# A minibinder at the helical face of a TetR family regulator

The target is a TetR family transcriptional regulator from a Rhodospirillaceae bacterium.

Target sequence: MAGKKKTNVDVIGAAMKLAGVQGWRDTTMADIAETAGLSLVELRNMYGSKTAILAGLIRQTDDIVLAGSGADMADEPVRDRLFDVIMRRLDALAPYRDGIAAVARDLTRDPGALACLAAGPGRRSLQWMLEAARIQPWGLAAPLQIKGLGLVYASVLRVWLTDEGEDLSKTMAALDKALGRVESILSTLRRGPRRFRRDDNDTAETTTE

Starting binder: MMSDEDLAKFSEAELELMIAVLDPDVDTDGMSKSELIEIIKREIRKNPERSELVNMLFFVLLLR

Predicted complex (target, then binder):
């Protein structure tokens, strides 16, 4: 007998609440289904695993970040765009902060799940964050752009999880410093190292321009 | 903990990016790969509570 599909089901919220209370490793799909008011069959039809639920949180958060990015964002400096996108993402995660902290702690004991999240949903999310910031890949430097953003986000997320200030001052300071350093390193790669120069480029520049 | 051999497989740019988020006050311009690796190892030893962060950063560096 097919039951009526429930409206307002919040599987992600149920999972993050349970993670915050009992830890992620100890949270089962059955626990999540019960908390969300679903049968196990209904839950499985929405999410095939705990890792799929985490991917769902990532995707849900991506939607919020993208919805807040207007076309006029391209008028701002790249560093300001990335600052805004990352802070909006953390804002979207705020309701799940305790759950995310528990997940982060337990993923170090589950490298298979961590690798799956990073290589698929995590990587796709980083690409969408660049799109939200209206940043286009730099040819051969494009893989480093993804890695640079991922490093900034991971480090700032760690600071954010323990930032008890209402204004998130520690988080914003860490983000600003990390973006500045990463931007400097990536800009050097785009120009090429000074050690590898074309024929008298510096001299030609001073004489013709 | 990452070995010297494991870290040596990353490019200088990748190691500089990792240092940029672990210790943003360090100026890595002009440093050799062995100098970059030593900075990362020192940060890990100085702050052993950051091991979870370091593991995540490692997975980010492995993205293709």
């Amino acid at each position: 007998m097919a039951g009526k599909k429930k409206t307002n089901v919040d599987v992600i919220g149920a999972a993050m609440k349970l993670a915050g209370v009992q830890g992620w490793r100890d949270t089962t799909m059955a626990d999540i289904a019960e908390t969300a008011g679903l049968s196990l069959v209904e839950l499985r039809n929405m999410y095939g695993s705990k890792t799929a639920i985490l991917a769902g949180l990532i995707r849900q958060t991506d939607d919020i970040v993208l919805a807040g990015s207007g076309a006029d964002m391209a008028d701002e400096p790249v560093r300001d765009r990335l600052f805004d996108v990352i802070m909006r993402r953390l804002d979207a995660l705020a309701p799940y902060r305790d759950g995310i902290a528990a997940v982060a702690r337990d993923l170090t004991r589950d490298p298979g799940a961590l690798a799956c999240l990073a290589a698929g949903p995590g990587r796709r999310s980083l690409q969408w964050m660049l799109e939200a910031a209206r940043i286009q890949p730099w040819g051969l430097a494009a893989p480093l752009q993804i890695k640079g953003l991922g490093l900034v986000y991971a480090s700032v997320l760690r600071v954010w999880l323990t930032d008890e200030g209402e204004d998130l001052s520690k988080t914003m300071a860490a983000l600003d410093k990390a973006l500045g350093r990463v931007e400097s390193i990536l800009s050097t790669l785009r120009r090429g190292p000074r050690r590898f120069r074309r024929d008298d480029n510096d001299t030609a520049e001073t004489t013709t321009e | 903990m990452m070995s010297d051999e494991d870290l040596a497989k990353f490019s200088e740019a990748e190691l500089e990016l990792m240092i940029a988020v672990l210790d943003p006050d360090v100026d890595t311009d002009g440093m050799s790969k062995s100098e970059l690796i030593e900075i990362i190892k020192r940060e890990i030893r100085k702050n052993p509570e950051r091991s979870e962060l370091v593991n995540m950063l490692f997975f980010v560096l492995l993205l293709r």

All structures and outcomes here are computed predictions, and none has been confirmed by experiment.

## Binder helices 2 and 4

The first design makes M18->I and A20->L in binder helix 2, where M18 grazes target L151 and A20 rests against target R181. Predicted binding is much weaker. No reliable arrangement of the complex emerges, so there are no new contacts to interpret. Leucine may be too large for alanine's place, though the isoleucine could also be responsible.

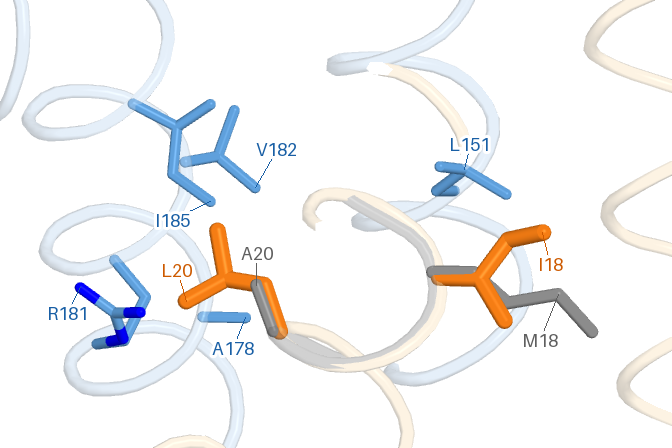
A20->L and M18->I overlaid on the starting structure near target L151 and R181, with old side chains gray, new ones orange and target residues blue. In every panel, a dashed line is a polar contact in that particular model; the description keeps to bonds found in a majority of the models.

Again from the starting binder, M18->L is paired with F59->H in helix 4, where F59 lies against target L114 and A115. The modelled interaction gets stronger, and this design becomes the incumbent. Both new residues keep their predecessors' contacts, while binder A13 gains one with target L144. That suggests a subtle change in seating, which cannot be assigned to either mutation.

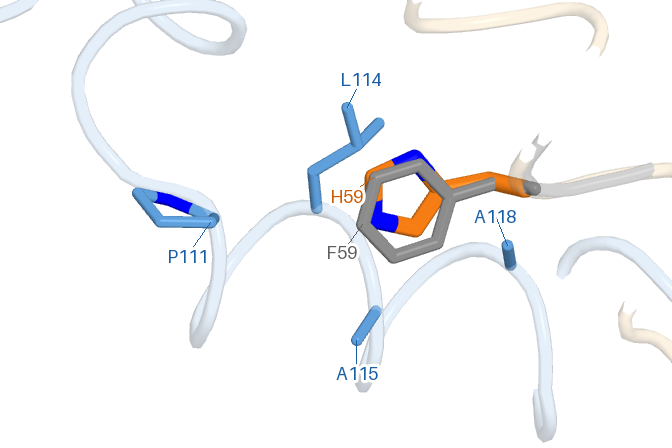
F59->H beside target L114 and A115.

Next come A13->L and D27->N. A13 touches target L144 and L189, and D27, in a loop, forms a salt bridge with target R181. Predicted affinity is essentially unchanged, so the incumbent stays. L13 keeps only L189, and the neutral N27 just brushes R181. The salt bridge appears dispensable, unless the leucine offsets its loss.

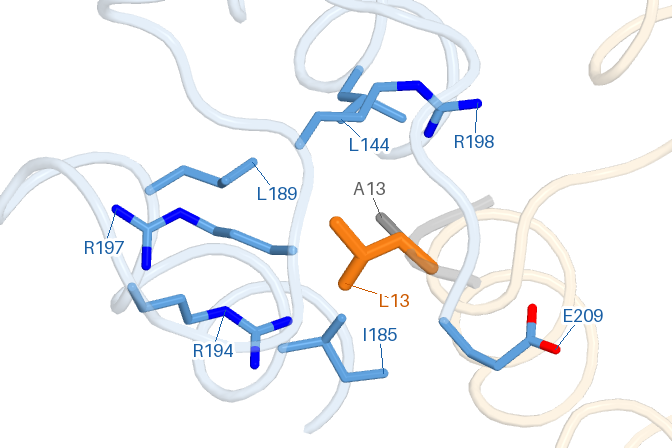
A13->L near target L144 and L189.

E16->R and A20->Y alter helix 2 residues that contact target I185 and R181, respectively. The pair is strongly disfavored by the calculation, which finds no convincing placement for the binder. Both designs that enlarge A20 have now fared badly, suggesting limited room there. An arginine introduced near target R181 might also bring charge repulsion.

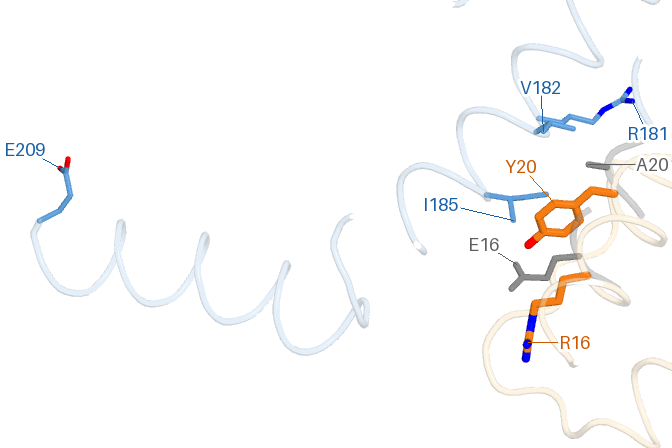
A20->Y and E16->R near target R181 and I185.

L17->Y changes a residue nestled among target L144, V182, I185 and L186, while E52->D shortens a helix 4 residue lying against target R105 and T108. This design is predicted to destabilize the complex considerably. Y17 keeps the old neighbors and adds target G148 and L151; D52 hydrogen-bonds to T108 but loses R105. Added contacts need not fit well, and a bulky ring with a polar hydroxyl may suit this aliphatic pocket poorly.

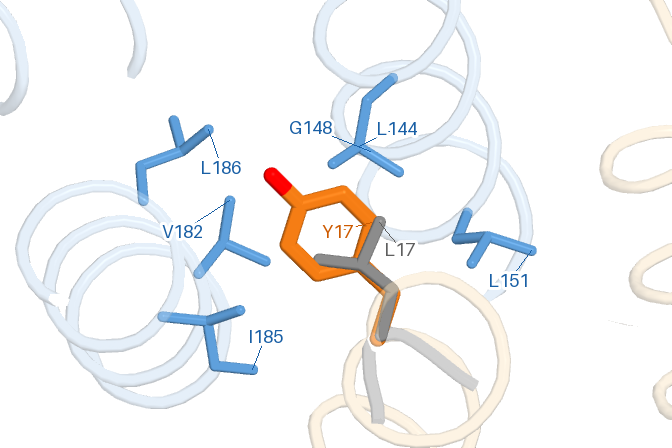
L17->Y among target L144, G148, L151, V182, I185 and L186.

E16->M and N55->I replace polar side chains with nonpolar ones. E16 sits against target I185, and N55, in helix 4, only skims target T108 and L114. Predicted affinity is higher, making this the new incumbent. M16 retains I185, while I55 and its binder neighbor M56 both settle against T108. A hydrogen bond from binder T28 to target R181 disappears. Better nonpolar coverage of I185 and the T108 methyl group is a plausible reason, although the mutations' shares are unknown.

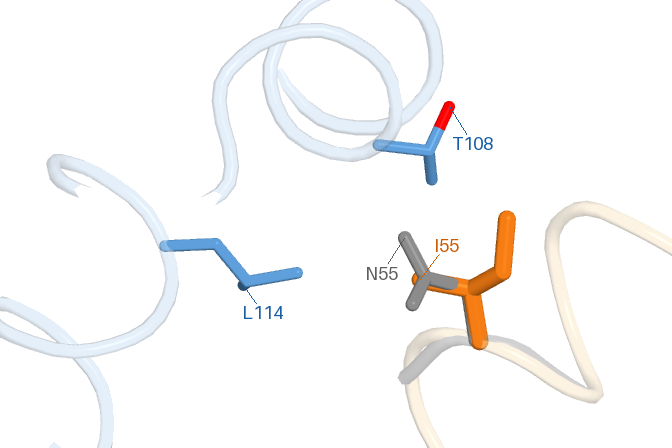
N55->I beside target T108 and L114.

## Binder helix 4 and its neighbors

The incumbent, now carrying M16, L18, I55 and H59, receives E49->W and L61->F. Loop residue E49 makes glancing contact with target R158. L61 touches target L151 and hydrogen-bonds through its backbone to target K147. The modelled interaction gets far weaker, with no dependable binding geometry. A ring at 61 could disturb that backbone bond, but the tryptophan is equally untested on its own.

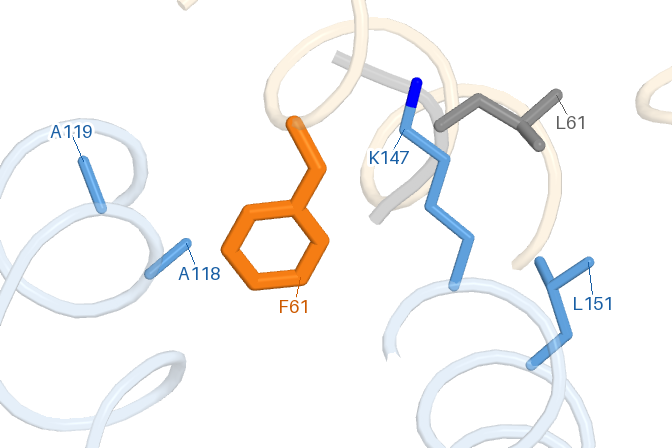
L61->F overlaid on the incumbent's structure near target K147 and L151.

L53->Y changes a helix 4 residue resting on target R158. It comes with L63->Q in the tail, where L63 covers target A118 and makes a backbone hydrogen bond to target K147. Predicted binding is far weaker. Y53 adds target S155, but Q63 trades both of leucine's contacts for target R123, and binder R64 loses its backbone bond to R123. The polar glutamine may unseat the tail.

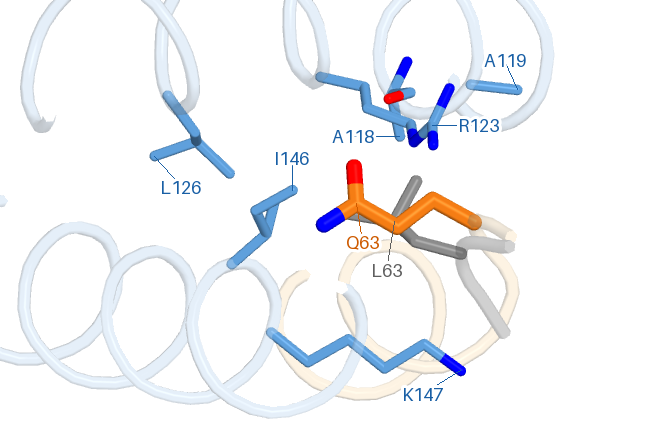
L63->Q near target A118, R123 and K147.

I55->F and V60->F put aromatic rings into helix 4, where I55 contacts target T108 and V60 fits against target K147, G150 and L151. The calculation heavily disfavors the result. F55 adds target P111 and L114. F60 keeps G150 but exchanges K147 and L151 for target L126 and A154, and binder M56 loses target A104. The rings probably shift the helix from its close fit.

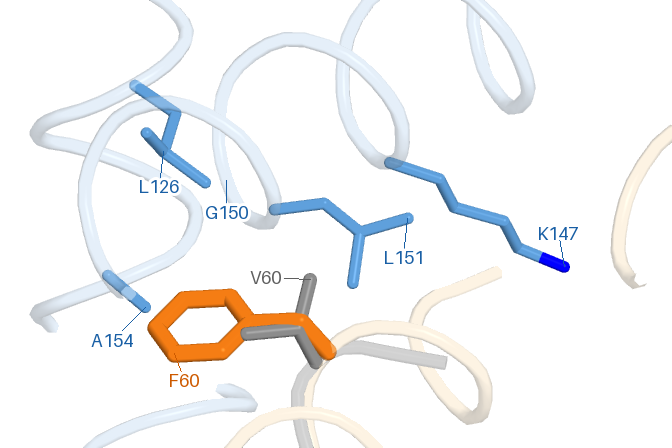
V60->F among target L126, K147, G150, L151 and A154.

Another design combines A13->I, next to target L144 and L189, with V60->I, next to target K147, G150 and L151. Predicted binding stays about level, and the incumbent is kept. I60 preserves valine's contacts, so this site seems to accept a slightly larger side chain with the same branching. I13 keeps only L144, and binder E14 no longer lies against K147.

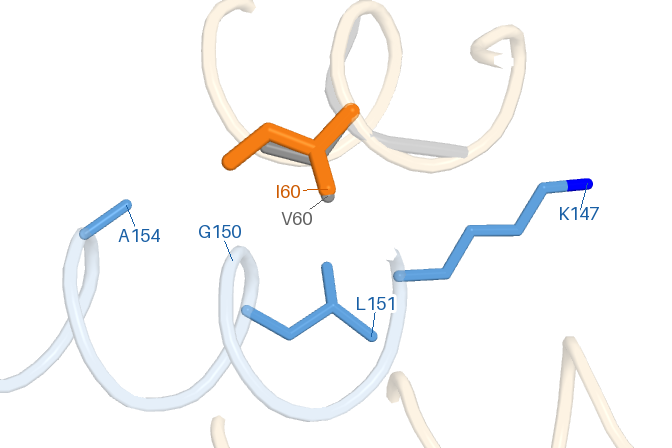
V60->I against target K147, G150 and L151.

E49->Q removes a charge at the edge of target R158, and L63->N changes the tail residue that meets target A118 and K147. Predicted affinity is sharply lower, and the model cannot place the binder with confidence. As with glutamine, a polar amide may be a poor substitute for L63. However, both designs that replace E49 also fare badly, so it remains a suspect.

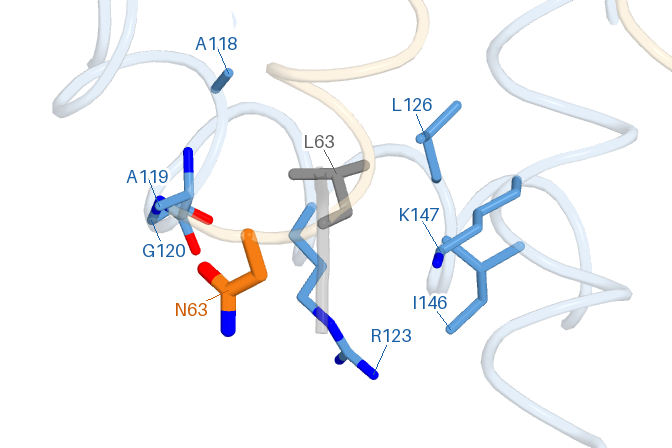
L63->N overlaid on the incumbent's structure near target A118 and K147.

## Around target L151, L114 and K147

V21->L lengthens a helix 2 residue seated against target L151, V152 and S155. Its partner, R50->S, changes a loop residue with no lasting target contact. Together they are predicted to destabilize the complex severely. L21 keeps L151 but swaps the others for target A178, and S50 grazes target R158. Binder L17 gains L151, but A20 loses target R181, and P24 and D25 lose target K177, including a salt bridge. The longer leucine may lever this end of the helix and its loop away.

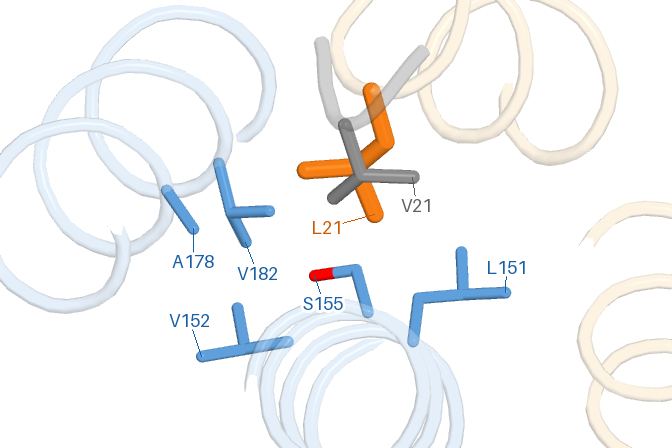
V21->L among target L151, V152, S155 and A178.

L18->M restores the original residue at the fringe of target L151, while M56->R changes one lying against target A104, T108 and L114. The modelled interaction gets much weaker, and no trustworthy complex forms. Since the starting binder accommodates M18, arginine is the likelier cause: it brings a charge to a largely nonpolar patch near target R105 and R109.

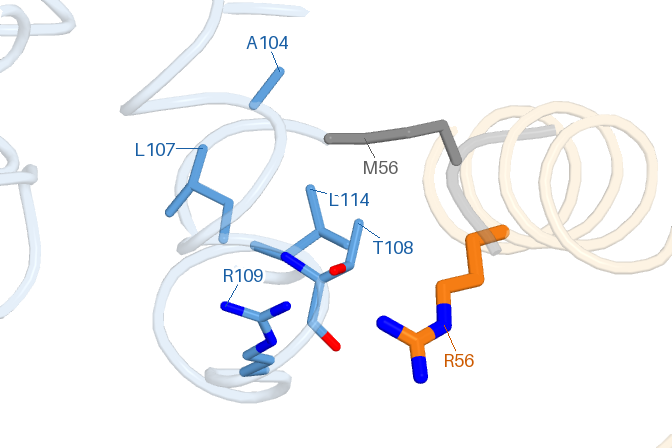
M56->R overlaid on the incumbent's structure near target A104, T108 and L114.

E14->L replaces a salt-bridge partner of target K147, and L17->Y revisits the pocket of target L144, V182, I185 and L186. Predicted binding is much weaker. L14 touches L144 and K147 but cannot pair with the charge. Y17 gains target G148 and loses L186; binder A13 loses target L189, and L63 gains side-on contact with K147. Two poor designs now share Y17, which points toward a misfit, though the lost salt bridge may contribute.

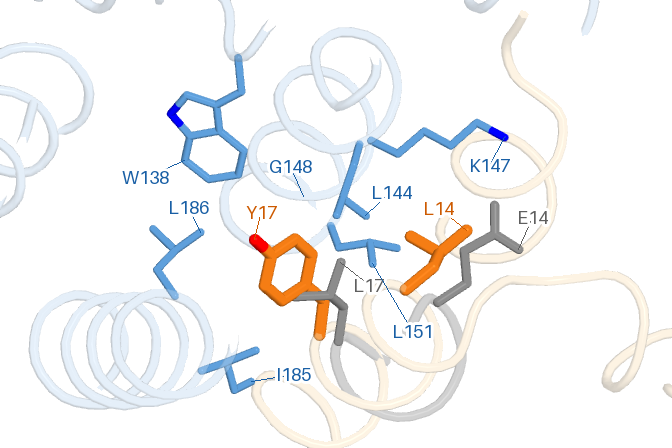
L17->Y and E14->L near target L144, K147, G148 and L186.

L53->K acts beside target R158, and L63->V shortens the tail residue contacting target A118 and K147. The calculation disfavors this pair by a wide margin and gives no credible docking. Lysine could repel R158, and valine may lack leucine's reach, but neither idea is tested separately.

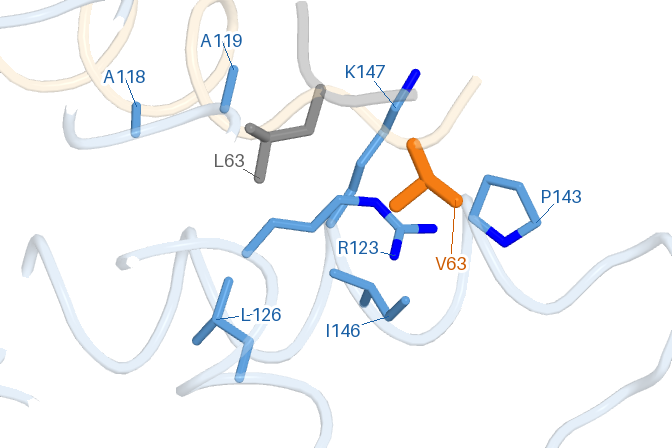
L63->V overlaid on the incumbent's structure near target A118 and K147.

L57->F enlarges a helix 4 residue touching target L151, and L63->W enlarges the one at target A118 and K147. Predicted affinity is lower, though the drop is milder than with the other L63 replacements. F57 adds target A154 and S155. W63 keeps leucine's contacts, hydrogen-bonds to the A118 backbone and spreads over target R123, L126, I146 and G150. Binder L53 gains A154, but M56 loses target A104 and T108. Bulk at this end may be accommodated at the expense of contacts farther up the helix.

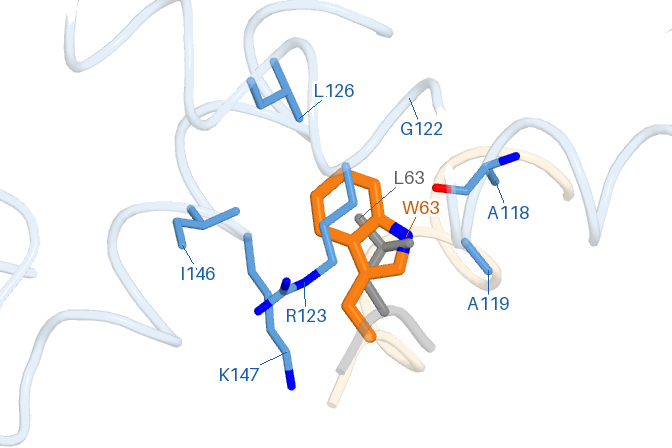
L63->W among target A118, R123, L126, I146 and K147.

## The interface as a whole

The best design carries E16->M, M18->L, N55->I and F59->H. Its predicted binding is far stronger than the starting binder's, and its interface is modelled with confidence.

Final binder: MMSDEDLAKFSEAELMLLIAVLDPDVDTDGMSKSELIEIIKREIRKNPERSELVIMLFHVLLLR

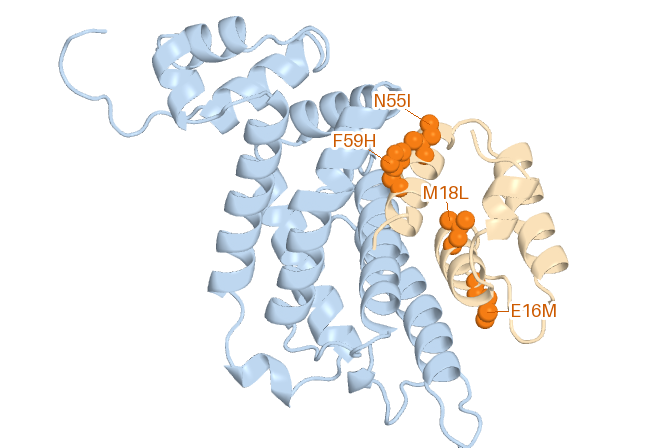
The final complex, with the target pale blue, the binder pale orange and the changed side chains as orange spheres.

The predictions favor closely fitting nonpolar side chains on both binder helices, though paired mutations leave each individual preference an inference. On helix 2, they favor leucine at 17 in the pocket around target V182 and L186, methionine at 16 over target I185, and compact A20 and V21. On helix 4, they favor I55 and M56 at target T108, leucines at 57 and 61 against target L151, and valine or isoleucine at 60. Histidine suits position 59, and position 13 tolerates larger aliphatic residues.

Polar contacts frame this core. The best model keeps salt bridges from binder E14, D25 and E52 to target K147, K177 and R109, respectively. Backbone bonds tie the binder's loop to target R181 and its tail to target K147 and R123, with leucine preferred at 63. The calculations argue against enlarging binder positions 20 and 21, placing aromatic rings at 17 or 60, putting polar amides at 63, and adding positive charge near the target's arginines.